# Reading a minibinder interface on a DUF386 protein

The starting design is a 65-residue minibinder that rests its fourth strand, two loops and a helix against a DUF386 domain-containing protein from Ignavibacteria.

Target: MIFDNLKNAHLYFSLGEKIQKALTYLQTTNFSTVEPGTYDIDGTDVYAIVSEYNTKPLSSGRWEAHKKYIDVQYVFEGKEKIGFTESKKVMLLEEYDNRKDVAIYKGEGHFLNAEENHFFIFFPTDIHMPGIAINIPKAVKKVVVKVSTDFIEPQEEAMQEVEQVEETPPQLEETPPQAEESSSQVSE

Starting binder: REFTIRVEETGDRLAFFLYDPDDLLVAEVVVRDGEYNIYLNPLGRLTAADVRQIRAATERILRAR

In silico complex, binder last:
């Protein structure tokens, strides 16, 4: 795990071209004008996610790690605590989900205040808990640059495509009426 | 972009789970006390236009409640 001020980003360029692209993007982008969303830097190898959210209490936090991507996390505006820990202090709670690139852990760790102009680099072995309120929930604008690793997914069946004929949900005044399955079956 | 939405409401918590046509969870909107957070799945690759659409729909729903 790396934690430093963005003014020192050049000290980490030797970690590789993709890390250099990620840190350079953070140094040269005016995020005050960037709307939340996903932005390509180098195709699927390096891309940014810009998010705006309110921080959450520690009791709502989850320890996570990734396999496909390194996280370069940068707080542009606001403040949050970010937890970090090592595998010996946590137990796997939810197995790696390749659809989300995440495994979930339970346990203990340490927290740092992630303030403006600071970044973290979380490698796949770095178990971390982002987005935690320092005191009370507060708004944060955060950038996460995903940097691809050499991880190759275990072979699995192609994801089943499910076509559902629904209107564009954000434009509707109400949620879809479909309740879900109450799979209560006839039991003997 | 087309999304399938699943709504969960428990007590005073309201959440929307958005899925793309491949059934990938691409976003979650969590609502509490008239405020909301939008959490993006990085693998969902939602554009700024997608996020604006989700935000606008969320705010419309909250006004109607």
């Amino acid at each position: 795990m790396i934690f430093d001020n963005l003014k020192n980003a050049h000290l980490y360029f030797s970690l590789g071209e993709k890390i250099q692209k990620a840190l350079t993007y953070l140094q040269t982008t005016n995020f005050s004008t960037v709307e939340p969303g996903t932005y390509d830097i180098d195709g699927t190898d390096v891309y940014a996610i810009v998010s705006e959210y309110n921080t959450k209490p520690l009791s709502s936090g989850r320890w996570e790690a990734h396999k496909k991507y390194i996280d370069v996390q940068y707080v542009f505006e606001g403040k949050e605590k970010i937890g970090f820990t090592e595998s010996k202090k946590v137990m796997l709670l939810e197995e790696y989900d390749n659809r989300k690139d995440v495994a979930i852990y339970k346990g203990e760790g340490h927290f740092l205040n992630a303030e403006e102009n600071h970044f973290f680099i979380f490698f796949p072995t770095d178990i971390h808990m982002p987005g935690i309120a320092i005191n009370i929930p507060k708004a944060v604008k955060k950038v996460v640059v995903k940097v691809s690793t050499d991880f190759i997914e275990p072979q699995e069946e192609a994801m089943q495509e499910v076509e559902q004929v629904e209107e564009t949900p954000p434009q509707l005044e109400e949620t879809p009426p479909q309740a879900e399955e109450s799979s209560s079956q006839v039991s003997e | 972009r087309e999304f399938t939405i699943r709504v969960e409401e428990t007590g005073d918590r309201l959440a929307f789970f958005l899925y793309d046509p491949d059934d990938l969870l691409v976003a979650e909107v969590v609502v509490r006390d008239g405020e909301y957070n939008i959490y993006l799945n990085p693998l969902g690759r939602l554009t700024a236009a997608d996020v604006r659409q989700i935000r606008a729909a969320t705010e419309r729903i909250l006004r109607a409640r």

The binder's fourth strand meets target Ile49, Tyr53 and Asn54, and the following loop reaches from target Thr38 to Asp101. Another loop lies against target Arg99, while the helix touches target Glu35 and Pro36.

All structures and binding changes here come from computation, not experiment. Each mutant is made from, and compared with, the baseline: the best design so far.

## 1. R45S

Binder Arg45 lies against target Thr38 and Tyr47 and forms a salt bridge with Asp40. What does serine do in this loop?

Prediction: The mutant scores below the baseline. It has no reliable pose, but serine is uncharged and probably too short to replace those contacts.

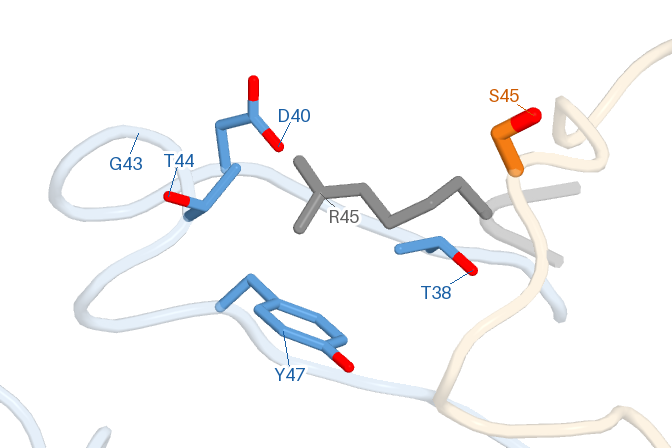
R45S laid onto the baseline pose, with the old side chain gray, the new one orange, and target residues including Thr38, Asp40 and Tyr47 blue. In every panel, a dashed line is a polar contact in that particular model; the discussion ignores those that don't recur across predictions.

## 2. D50E

Binder Asp50, in the helix, has no steady contact with the target. Does lengthening it to glutamate matter?

Prediction: It scores far above the baseline, and D50E is carried forward. The pose shifts, but Glu50 also lacks a consistent partner, so its contacts do not explain the gain.

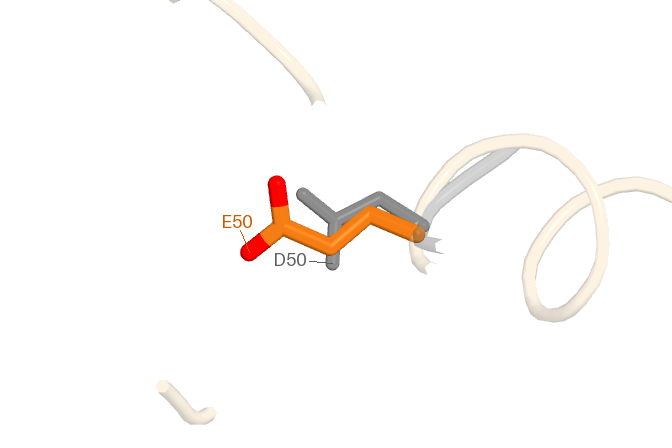
D50E, with the old binder laid onto the new pose.

## 3. R45P

What if proline replaces binder Arg45 beside target Thr38, Asp40 and Tyr47?

Prediction: Proline scores far below the baseline. The binder cannot be placed with confidence. Proline cannot form the salt bridge, and its ring may also distort the loop.

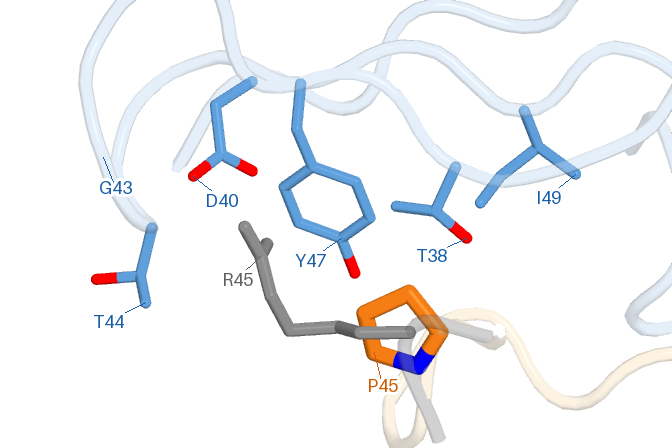
R45P laid onto the baseline pose, near target Thr38, Asp40 and Tyr47.

## 4. D22E

Binder Asp22 hydrogen-bonds to target Arg99 through its loop backbone. How does a longer acid fare?

Prediction: The two score about level, so Asp22 stays. In a shifted pose, Glu22 only grazes Arg99, suggesting that this hydrogen bond is dispensable or compensated.

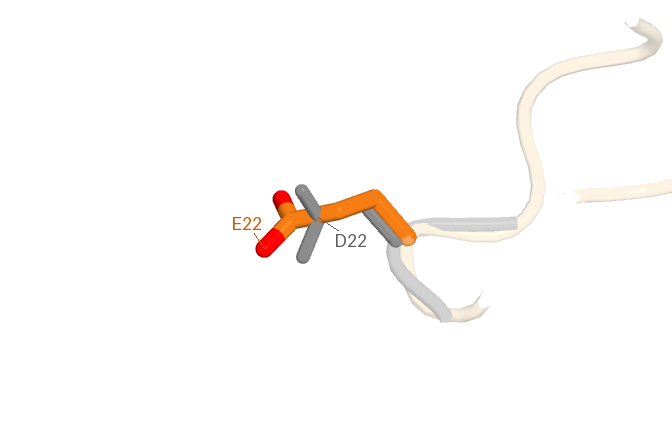
Close-up of D22E.

## 5. N37S

On the fourth strand, binder Asn37 rests against target Tyr53 and hydrogen-bonds to the Asn54 backbone. What happens with the smaller serine?

Prediction: This mutant scores far below the baseline. Ser37 keeps the backbone bond and adds another to Asn54, but leaves Tyr53. As the pose shifts, binder Tyr39 picks up Tyr53 and the Asn54 backbone, and binder Glu35 loses its bond to Asn54. Asparagine's reach may hold the strand in a better position.

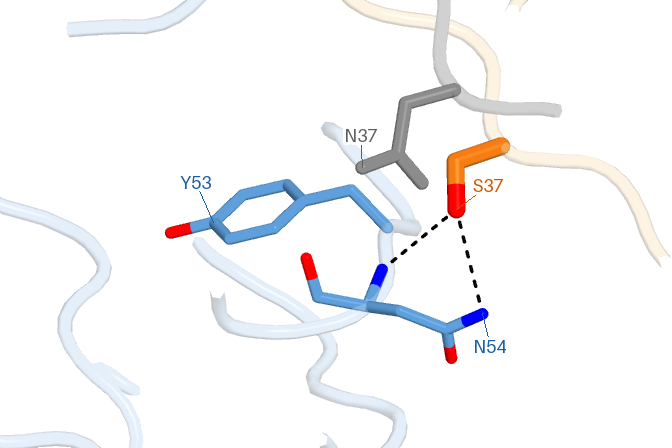
N37S beside target Tyr53 and Asn54.

## 6. Y39D

Binder Tyr39, on the same strand, touches Ser183 and Val186 in the target's tail. What follows from trading its ring for a small acid?

Prediction: Y39D scores above the baseline and is kept. The pose moves and Asp39 has no steady partner in this model, leaving the reason unclear.

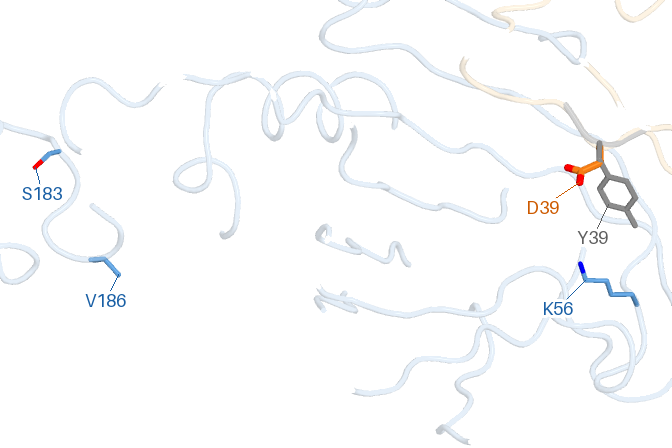
Y39D with target Lys56, Ser183 and Val186.

## 7. D23E

The backbone of binder Asp23 hydrogen-bonds to target Arg99. Does glutamate change anything in this loop?

Prediction: The mutant scores on a par with the baseline and is not kept. Glu23 retains the bond despite a shifted pose, plausibly because a backbone contact depends little on side-chain length.

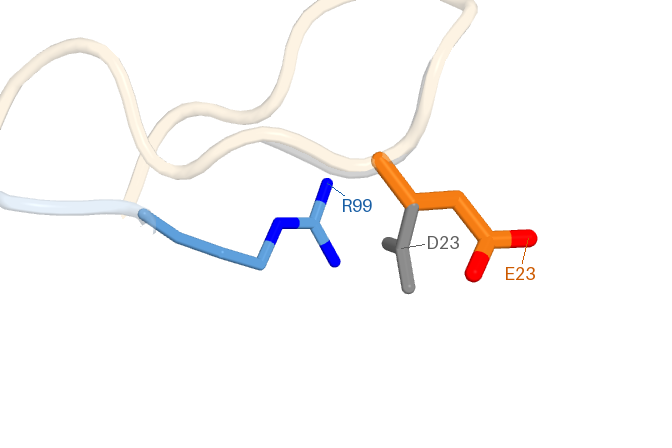
D23E beside target Arg99.

## 8. L24E

Binder Leu24, in the same loop, leans against target Arg99. How does a negative charge compare?

Prediction: Glutamate scores below leucine. Glu24 forms a salt bridge with Arg99, but the pose shifts and binder Asp22 loses its backbone bond to that arginine. The charge pair may not repay the lost packing and the cost of shedding water.

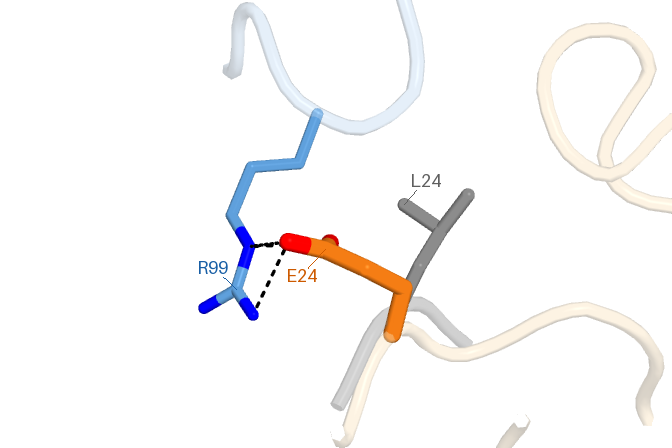
L24E beside target Arg99.

## 9. Y19D

Binder Tyr19 sits in a loop without a consistent target contact. What does aspartate do here?

Prediction: Scoring above the baseline, this mutant takes its place. Asp19 has no steady contact either. In the new pose, binder Leu40 gains packing against target Val186, while binder Arg52 loses its packing against target Glu35. The benefit is probably indirect.

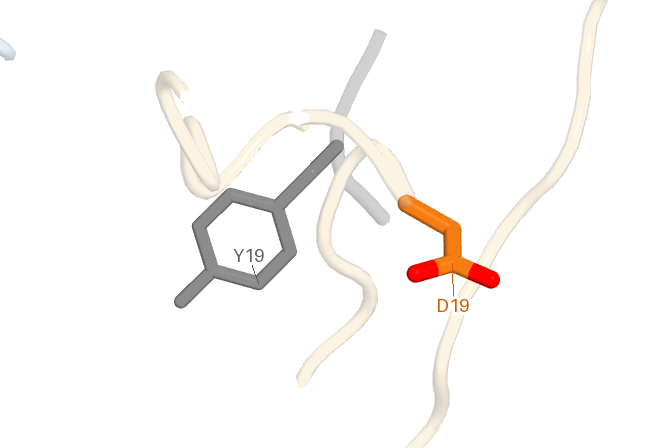
Y19D, with the old binder laid onto the new pose.

## 10. L46T

Binder Leu46 uses its loop backbone to hydrogen-bond with target Thr38. Does a smaller, polar side chain matter?

Prediction: Threonine scores about the same, and Leu46 stays. The pose shifts and binder Leu40 loses its packing with target Val186, but the Thr38 bonds persist. The backbone seems to do the work here.

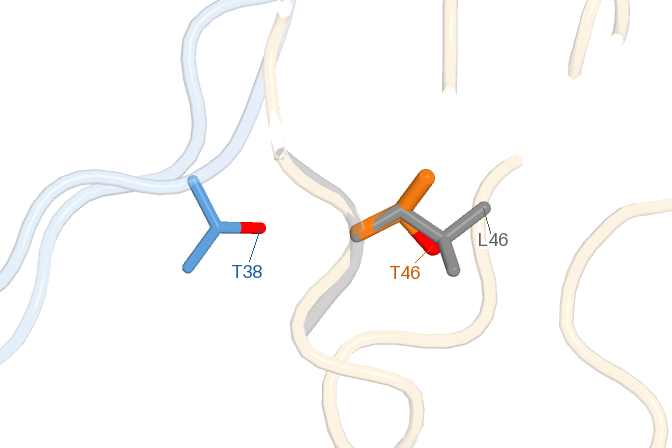
L46T beside target Thr38.

## 11. L43F

Binder Leu43, in a loop, nestles against target Tyr69, Arg99, Lys100 and Asp101. How does an aromatic ring fit?

Prediction: L43F scores below the baseline. Phe43 keeps these neighbors and adds target Lys68, and binder Arg32 gains a hydrogen bond to target Ser60. However, binder Pro42 trades its hydrogen bond to target Tyr47 for packing, and binder Arg45 leaves target Thr44. The ring's bulk may disturb the surrounding loop.

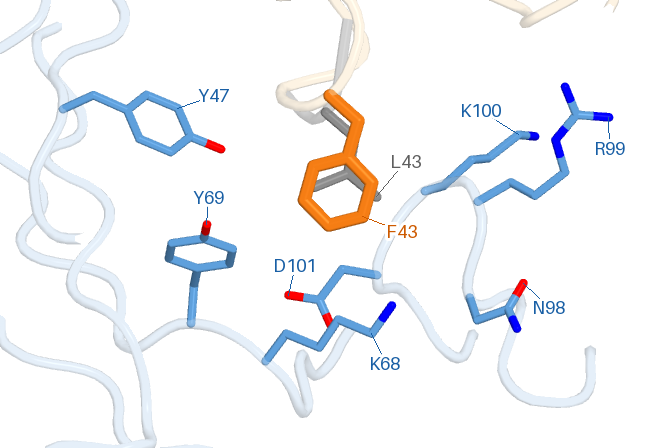
L43F among target Lys68, Tyr69, Arg99, Lys100 and Asp101.

## 12. R45N

Binder Arg45 now touches target Thr38, Thr44 and Tyr47 while pairing with Asp40. What about a neutral amide?

Prediction: Asparagine scores far below the baseline. As with serine and proline, no dependable pose emerges, suggesting that arginine's length and charge help anchor the binder.

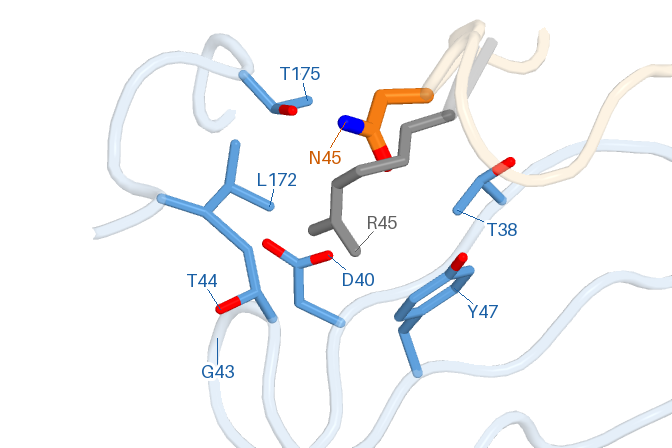
R45N laid onto the baseline pose, near target Thr38, Asp40, Thr44 and Tyr47.

## 13. L40T

Binder Leu40, on the fourth strand, touches target Val186 and shares a backbone hydrogen bond with Ser187. How does threonine compare?

Prediction: It scores roughly level, leaving the baseline unchanged. The pose shifts and Thr40 only brushes target Ile49 and Ser182, so leucine's tail contacts may contribute little.

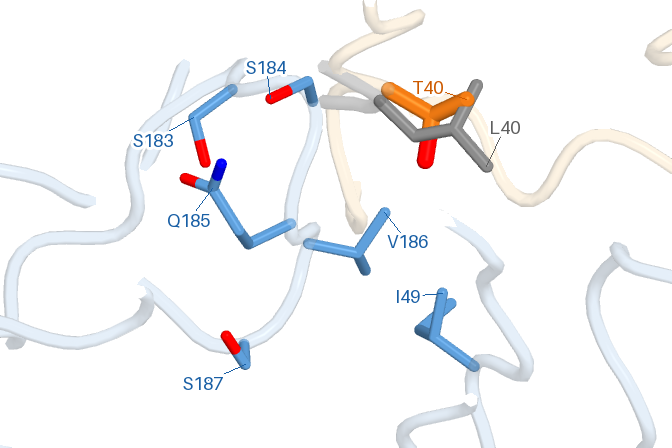
L40T with target Ile49, Val186 and Ser187.

## 14. L43E

Binder Leu43 contacts target Tyr69, Arg99, Lys100 and Asp101. What does an acid do among these mixed charges?

Prediction: The acid scores below the baseline. In a shifted pose, Glu43 still touches Arg99 and Lys100 but loses Tyr69 and sits near Asp101, which probably repels it.

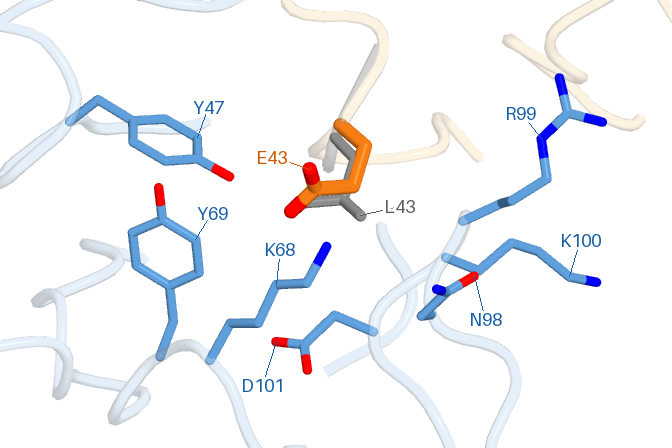
L43E among target Tyr69, Arg99, Lys100 and Asp101.

## 15. E35A

Binder Glu35, on the fourth strand, hydrogen-bonds to target Asn54. What if it is trimmed to alanine?

Prediction: Mutant and baseline score about alike, so the glutamate stays. The pose shifts and Ala35 scarcely reaches Asn54, implying that this bond adds little.

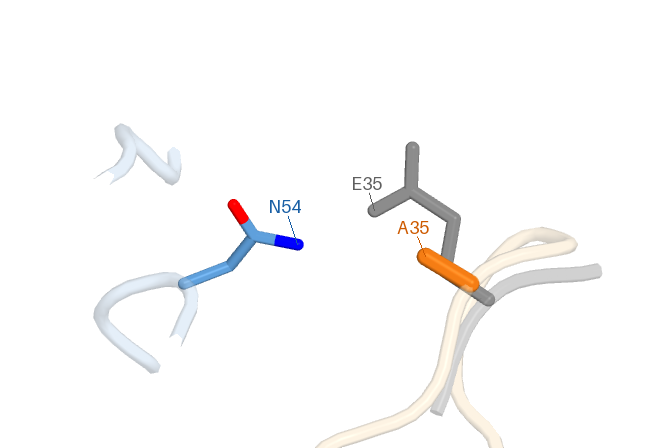
E35A beside target Asn54.

## 16. R32N

Binder Arg32, on the third strand, has no regular target partner. Does neutral asparagine make a difference?

Prediction: R32N scores about even and is not adopted. Although the pose moves, Asn32 likewise lacks a steady contact, consistent with a peripheral position.

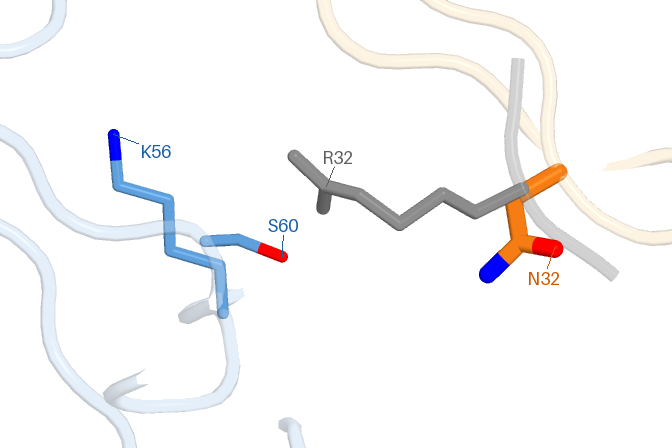
R32N with target Lys56 and Ser60.

## 17. L40V

Binder Leu40 meets target Val186 and the Ser187 backbone. How does the shorter, still nonpolar valine fare?

Prediction: Valine scores much like leucine, which stays. Val40 makes only a glancing contact with target Ile49. Together with L40T, this suggests a tolerant position.

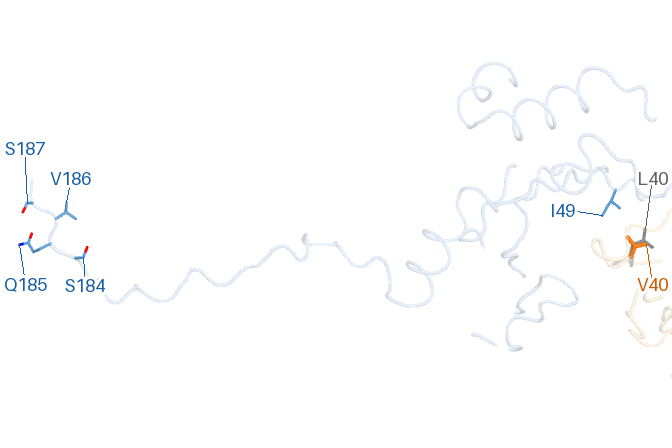
L40V with target Ile49, Val186 and Ser187.

## The resulting design

The best of the series carries Y19D/Y39D/D50E and scores far above the start, with a confidently predicted interface.

Final binder: REFTIRVEETGDRLAFFLDDPDDLLVAEVVVRDGEYNIDLNPLGRLTAAEVRQIRAATERILRAR

In this model, binder Asp39 touches target Gln185 and Ser187, binder Glu28 forms a salt bridge with target Lys100, and binder Asn41 hydrogen-bonds to the backbone of target Arg99.

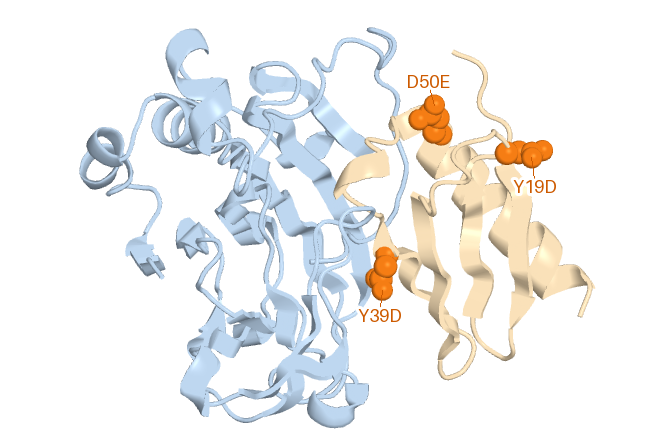
The final complex, with the target pale blue, the binder pale orange and the side chains that differ from the start as orange spheres.

## What this target wants from a binder

The predictions favor arginine at binder position 45, reaching across target Thr38 and Tyr47 to Asp40, and asparagine at 37, against target Tyr53 and Asn54. They also favor leucine at binder positions 24 and 43, beside target Arg99, even though that region is charged.

Binder positions 22, 23 and 46 make backbone contacts and tolerate the mutations tried, and positions 32, 35 and 40 are also forgiving. Aspartate at binder positions 19 and 39 and glutamate at 50 are preferred, for reasons the contacts leave unresolved.

On the binder, the predictions disfavor serine, proline or asparagine at 45, serine at 37, glutamate at 24 or 43, and phenylalanine at 43. An added salt bridge or packing contact need not improve predicted binding when neighboring contacts are lost with it.